Designing a nanobody against ribosome-binding factor A

The target is ribosome-binding factor A from Halorhodospira halophila, a bacterial protein that helps the small ribosomal subunit mature.

Target sequence: MAKDYPRSRRIAEQLRRELAEVIRDDVDDPRVGSVTISEVQVSRDLAHATVYVTVLGAEAAEAQAGIDILNKAHGFLRSQVARRIRAKRTPSLRFLHDTAFDRGARLSALIDEVAPPPADDEPSKE

Starting nanobody: EVQLQASGGGFVQPGGSLRLSCAASGATLSDYLVGWFRQAPGKEREFVSAIGRGDIRLHYYADSVKGRFTISRDNSKNTVYLQMNSLRAEDTATYYCAWGLDDLLDEDYLYWGQGTQVTVSS

Computed backbone of the complex, before any changes:
Amino acid sequence: MAKDYPRSRRIAEQLRRELAEVIRDDVDDPRVGSVTISEVQVSRDLAHATVYVTVLGAEAAEAQAGIDILNKAHGFLRSQVARRIRAKRTPSLRFLHDTAFDRGARLSALIDEVAPPPADDEPSKE
Amino acid sequence: EVQLQASGGGFVQPGGSLRLSCAASGATLSDYLVGWFRQAPGKEREFVSAIGRGDIRLHYYADSVKGRFTISRDNSKNTVYLQMNSLRAEDTATYYCAWGLDDLLDEDYLYWGQGTQVTVSS
């Protein structure tokens, strides 16, 4: 798992908030269901963001169809978020379906990473 | 060659309405992101509204115009509209439409129309 940097973490939290509002308010395409952003990961160089989403009540195929629409709209969404965020650069956006299996795999990897080195408390700094 | 034509500006009293049009020739406008921008004398150009590509239903408004302006698209006429209601003196500006492939942030990659003047005065 890549080490989080304070700047990328701050931008990820801003993106999570602003993108959730933009998707809720400005995306009225019926193929995009009730989207929830579960996690945003911003690359170290602040150029790329991976946005993990879930879709309430949707089967995997329905959820993916909505996520495909969000990915086709990535430039529009980036433009609107950039107007709200005061960062020097707004990362490019990529949307992925956050399945329960994939989330569990990420949590398991995180637990293994932190368990052996009990003295590492740097991630608690924000 | 792609040509954009913005039209529909004019003089109107406060509280009045105007509808701006952005028509394109030489390209299918529904394949692009389209935005409206405005510039008042002595001020920087500012974003007003945007509409997504024709196959995706997306729209956005600057806070200053939200609730008063409505952006729409008529693909049969290859035209994007900006309906402006409850106009205020602060809305006085030259209005421009622009369009791009991926986003509306990189001005070098946008196609710009000529402006149309909107003047709101009593």
């Amino acid at each position: 798992m890549a080490k989080d940097y304070p700047r990328s973490r701050r931008i990820a939290e801003q993106l999570r908030r602003e993108l959730a509002e933009v998707i809720r308010d400005d995306v009225d395409d019926p193929r995009v269901g009730s989207v929830t952003i579960s996690e945003v990961q911003v690359s170290r160089d602040l150029a790329h963001a991976t946005v993990y989403v879930t879709v309430l009540g949707a089967e995997a195929a329905e959820a993916q169809a909505g996520i495909d629409i969000l990915n086709k709209a990535h430039g529009f969404l980036r433009s609107q978020v950039a107007r709200r965020i005061r960062a020097k650069r707004t990362p490019s956006l990529r949307f992925l379906h956050d399945t329960a299996f994939d989330r569990g795999a990420r949590l398991s990897a995180l637990i293994d990473e932190v368990a052996p080195p009990p003295a590492d408390d740097e991630p608690s700094k924000e | 060659e792609v040509q954009l034509q913005a039209s529909g500006g004019g003089f109107v009293q406060p509280g009045g309405s105007l509808r701006l049009s952005c028509a394109a020739s030489g390209a299918t406008l529904s394949d692009y992101l389209v935005g409206w921008f405005r510039q008042a004398p002595g001020k920087e150009r500012e974003f007003v509204s945007a509409i997504g590509r024709g196959d995706i239903r997306l729209h956005y408004y600057a806070d200053s115009v939200k609730g008063r302006f409505t952006i729409s698209r008529d693909n049969s006429k290859n035209t994007v509209y900006l309906q402006m209601n409850s106009l205020r003196a602060e809305d006085t500006a030259t209005y421009y439409c622009a369009w791009g492939l991926d986003d509306l942030l990189d001005e070098d990659y946008l196609y710009w129309g000529q402006g149309t003047q909107v003047t709101v005065s009593s």

The site combines a helical stretch from Ile69 to Arg84 with a neighbouring segment around the Val27–Asp29 loop. Numbering is sequential along each chain and follows no antibody scheme. Every structure and outcome here is a computer prediction, and none has been measured. Each variant is compared with the reference, the best design up to that point.

Problem: What does a negative charge do at CDR3 position 104?

Solution: With Leu104→Asp, the modelled interaction gets weaker. The leucine's link to target Ser79 is a backbone hydrogen bond, which aspartate could in principle keep. The variant has no reliable pose, so the cause stays open.

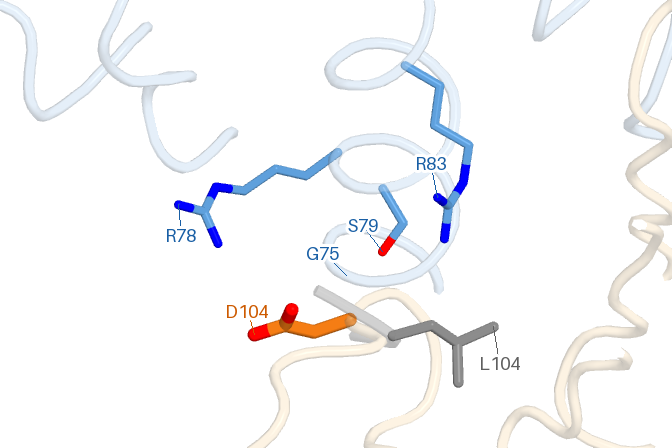
Leu104→Asp laid onto the earlier pose near target Ser79 and Arg83, with the old side chain gray, the new one orange and target residues blue. Throughout, dashed lines are the polar contacts of just the one model drawn; the description keeps to bonds found in a majority of the models.

Problem: How do polar side chains fare at two hydrophobic contacts?

Solution: Leu33→Lys in CDR1, together with Ile56→Thr in CDR2, gives a predicted loss. Leu33 rests on target Phe76, and Ile56 on target Ile69 and Lys72. Both replacements probably suit that packing less well, but the pose is uncertain and neither can be blamed alone.

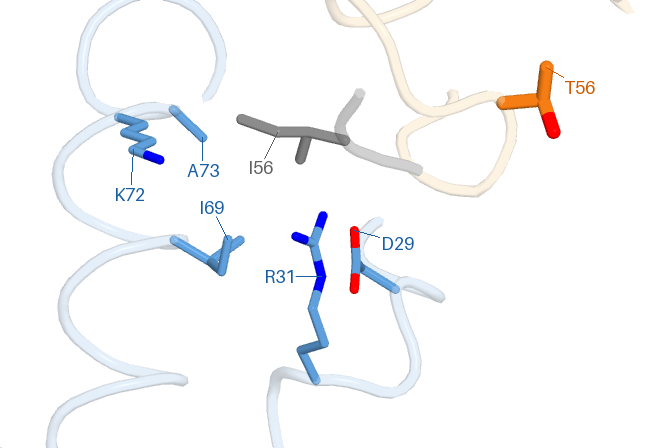
Ile56→Thr laid onto the earlier pose, near target Ile69, Lys72 and Ala73.

Problem: What happens when two leucines shrink?

Solution: The pair Leu33→Val and Leu105→Ala ranks worse. In the reference, Leu33 meets target Phe76, while CDR3's Leu105 lies against target Arg78, Ser79 and Ala82. Shorter side chains may leave gaps, though no dependable pose confirms this or separates the two effects.

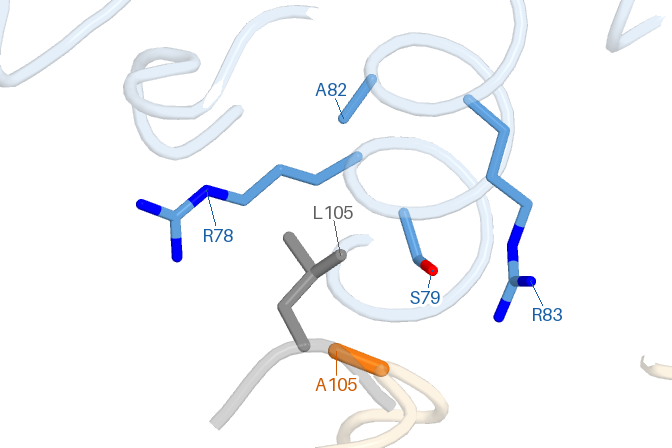
Leu105→Ala beside target Arg78, Ser79, Ala82 and Arg83.

Problem: How does an aromatic ring compare with arginine at the edge of CDR2?

Solution: Arg53→Tyr outperforms in silico and becomes the reference. Both residues only graze target Lys72, so the contacts do not explain the gain. Removing a positive charge near that lysine may help.

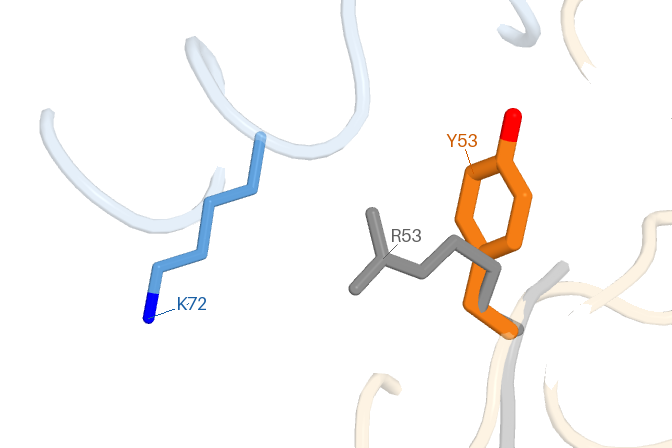
Arg53→Tyr next to target Lys72.

Problem: What does a small side chain do in place of CDR2's Gly52?

Solution: Gly52→Ser raises predicted affinity and is carried forward. Glycine makes no lasting contact, whereas serine sits against target Phe76, plausibly filling a small gap. Binder Ala50 also gains contact with that ring, Asp55 switches its salt bridge from target Arg31 to Lys72, and Tyr60 gains a hydrogen bond to target Arg84. Meanwhile, binder Leu58 loses touch with target Ala73, and His59 loses its hydrogen bond to target Asp28.

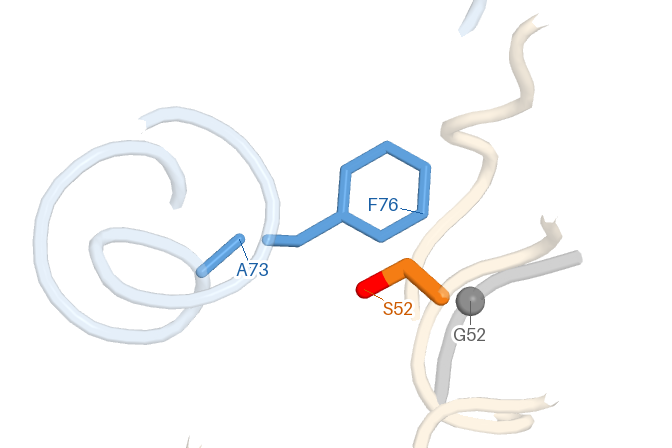
Gly52→Ser with target Ala73 and Phe76.

Problem: What if the CDR2 residue facing the acidic loop is neutral?

Solution: Arg57→Asn underperforms in silico. Asparagine keeps the backbone pairing with target Asp28 and Asp29 and adds a hydrogen bond to the Asp28 backbone. However, it no longer reaches target Pro30, and binder His59 stops packing against Asp28. The lost packing may outweigh the new bond.

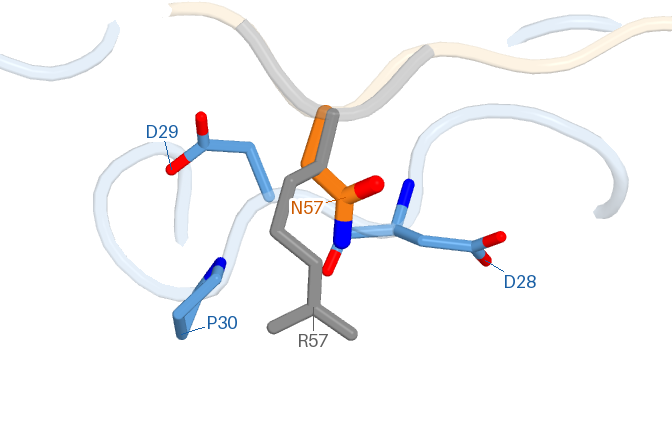
Arg57→Asn alongside target Asp28, Asp29 and Pro30.

Problem: How much does one carbon matter at position 56?

Solution: Predicted affinity is lower with Ile56→Val. Valine touches the same target residues, Ile69 and Lys72, so the contacts offer no clear explanation. It may simply bury less hydrophobic surface.

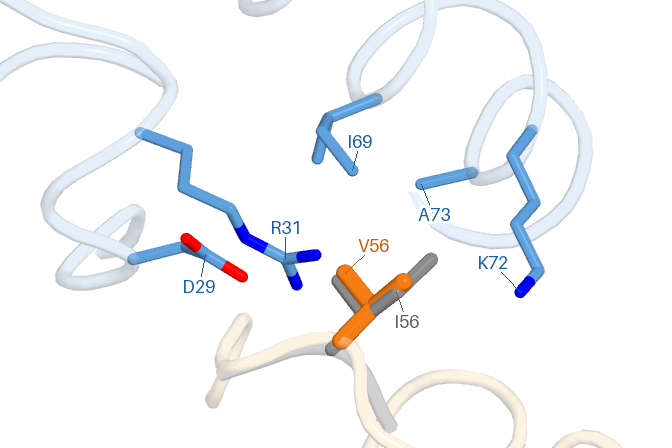
Ile56→Val near target Ile69, Lys72 and Ala73.

Problem: What follows from larger side chains in both CDR2 and CDR3?

Solution: Leu58→Arg with Asp103→Trp brings a large predicted loss. Leu58 nestles against target Val27 and Phe76, and Asp103 against target Gly75. Burying a charge at the first spot or crowding the second could be costly, but without a trustworthy pose both remain guesses.

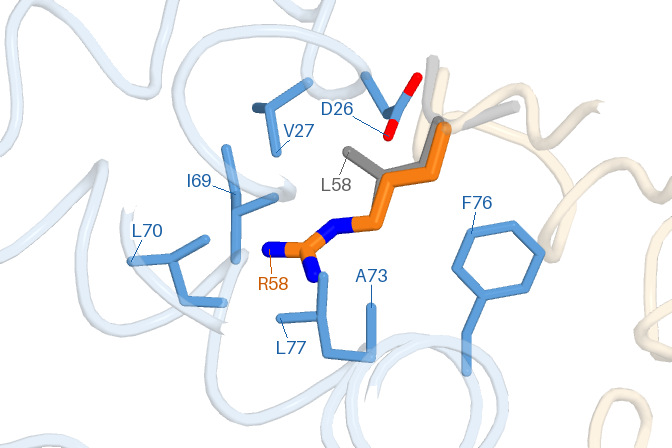
Leu58→Arg laid onto the earlier pose, among target Val27, Ala73, Phe76 and Leu77.

Problem: Does the position of the branch matter at residue 58?

Solution: Leu58→Ile ranks worse, although it still contacts target Val27 and Phe76. Binder Asp55 trades its Lys72 salt bridge and Arg31 backbone hydrogen bond for a salt bridge to target Arg31. Binder His59 loses packing on target Asp28, while Tyr60 gains it on Phe76. Branching close to the backbone may shift how CDR2 sits.

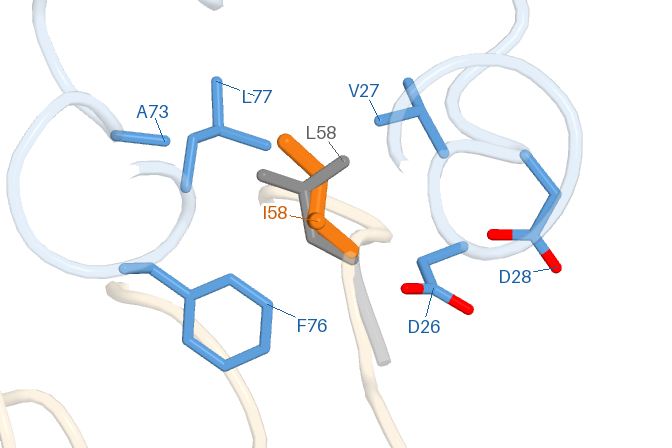
Leu58→Ile with target Val27, Ala73, Phe76 and Leu77.

Problem: How does proline behave at CDR2 position 55?

Solution: The modelled interaction gets much weaker with Asp55→Pro, and the pose becomes unreliable. Aspartate provides a backbone hydrogen bond to target Arg31 and a salt bridge to target Lys72. Proline cannot form that bridge and restricts the backbone, either of which could account for the drop.

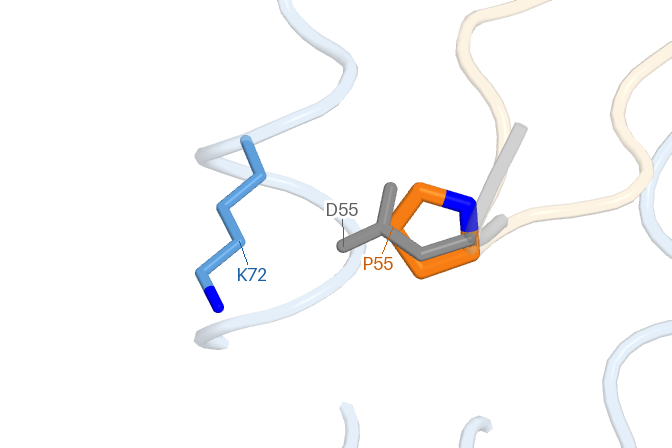
Asp55→Pro near target Lys72.

Problem: What about a long, charged side chain at position 52?

Solution: Ser52→Arg ranks far worse and has no convincing pose. Serine lies directly against target Phe76. Since it beats both glycine and arginine, the space probably suits a small side chain.

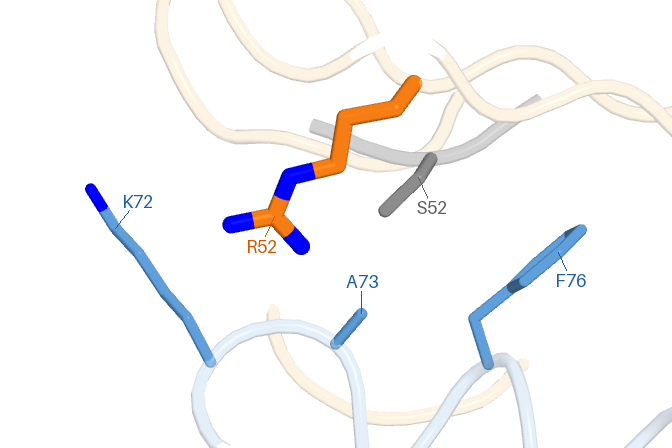
Ser52→Arg among target Lys72, Ala73 and Phe76.

Problem: What does an acid do at CDR1 position 33?

Solution: Leu33→Asp sharply lowers predicted affinity. Aspartate still touches target Phe76, but a carboxylate is likely a poor partner for that nonpolar ring. Binder Asp55 again exchanges its two links for a salt bridge to target Arg31. New contacts from binder Tyr53 to the target's Lys72 backbone, and from Ile56 to target Ala73, evidently do not compensate.

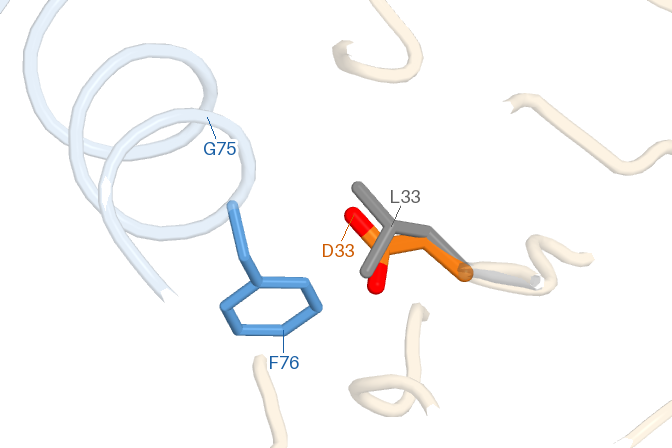
Leu33→Asp beside target Gly75 and Phe76.

Problem: How do the two basic residues compare at position 57?

Solution: Arg57→Lys underperforms heavily in silico. The backbone pairing with target Asp28 and Asp29 survives, but contact with target Pro30 goes, as does binder Asp55's bridge to target Lys72. Binder His59 swaps packing for a hydrogen bond at Asp28, and Tyr60 shifts its packing from target Arg84 to Phe76. Positive charge alone appears insufficient, though the size of the loss is unexplained.

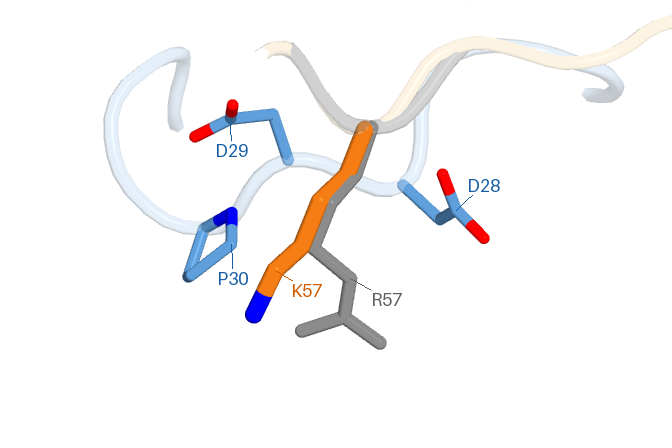
Arg57→Lys alongside target Asp28, Asp29 and Pro30.

Problem: What does a shorter hydrophobic residue do at position 105?

Solution: A large predicted loss follows Leu105→Val. Valine keeps target Ser79 and Ala82 but falls short of Arg78. Binder Tyr60 also loses its hold on target Arg84, and His59 its packing on target Asp28. Leucine's reach may help seat the whole nanobody.

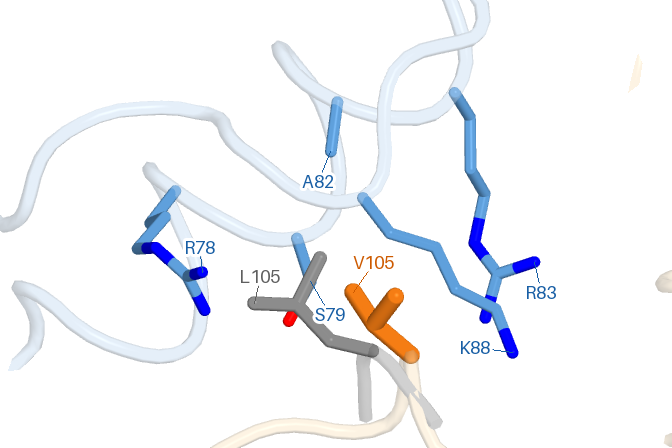
Leu105→Val beside target Arg78, Ser79, Ala82 and Arg83.

Problem: What happens when positions 57 and 58 change together?

Solution: With Arg57→Asn and Leu58→Met, the modelled interaction gets stronger, and this variant becomes the reference. Asparagine keeps the backbone pairing but gives up target Pro30. Methionine retains target Val27 and Phe76 and adds Ala73 and Leu77. Binder Ile56 also reaches Ala73, and His59 exchanges packing for a hydrogen bond to target Asp28. Because Arg57→Asn alone ranks worse, the gain points to methionine, whose flexible, unbranched chain probably fills the hydrophobic patch better. Methionine is untested alongside Arg57.

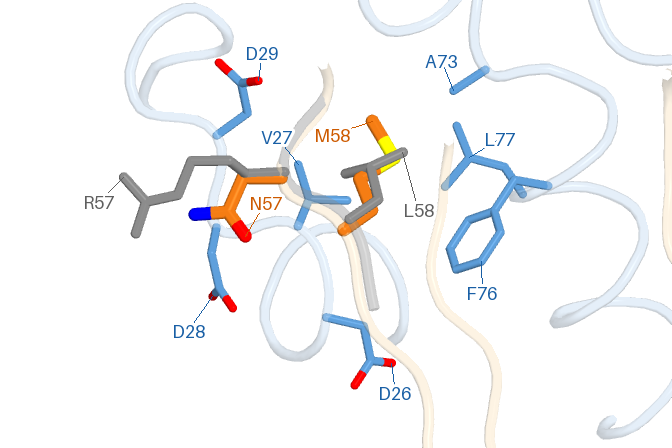
Leu58→Met and Arg57→Asn with target Val27, Asp28, Asp29, Ala73, Phe76 and Leu77.

The best design overall carries Gly52→Ser, Arg53→Tyr, Arg57→Asn and Leu58→Met. It ranks far better than the start, and its predicted interface is moderately confident.

Final nanobody: EVQLQASGGGFVQPGGSLRLSCAASGATLSDYLVGWFRQAPGKEREFVSAISYGDINMHYYADSVKGRFTISRDNSKNTVYLQMNSLRAEDTATYYCAWGLDDLLDEDYLYWGQGTQVTVSS

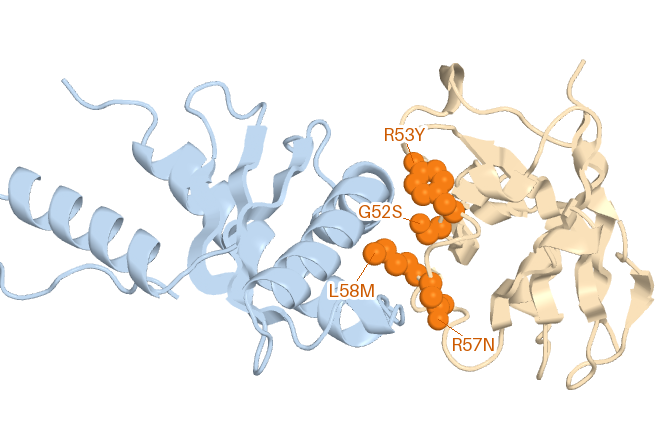
The final complex, with the target pale blue, the binder pale orange and the side chains that differ from the start as orange spheres.

The predictions favor a binder that surrounds target Phe76 with snug, uncharged side chains: leucine at 33, serine at 52 and methionine at 58. Isoleucine at binder position 56 covers target Ile69 and Lys72, and leucine at 105 spans target Arg78 to Ala82.

Around this core, the favored design pairs the backbone of binder residues 57 and 59 with target Asp26, Asp28 and Asp29. Binder Asp55, Tyr60 and Asp103 supply polar partners for target Lys72, Arg84 and Arg78 respectively, and tyrosine is preferred to arginine at 53. The predictions disfavor charges against Phe76, shorter side chains at 56 and 105, isoleucine at 58, proline at 55, lysine at 57 and aspartate at 104.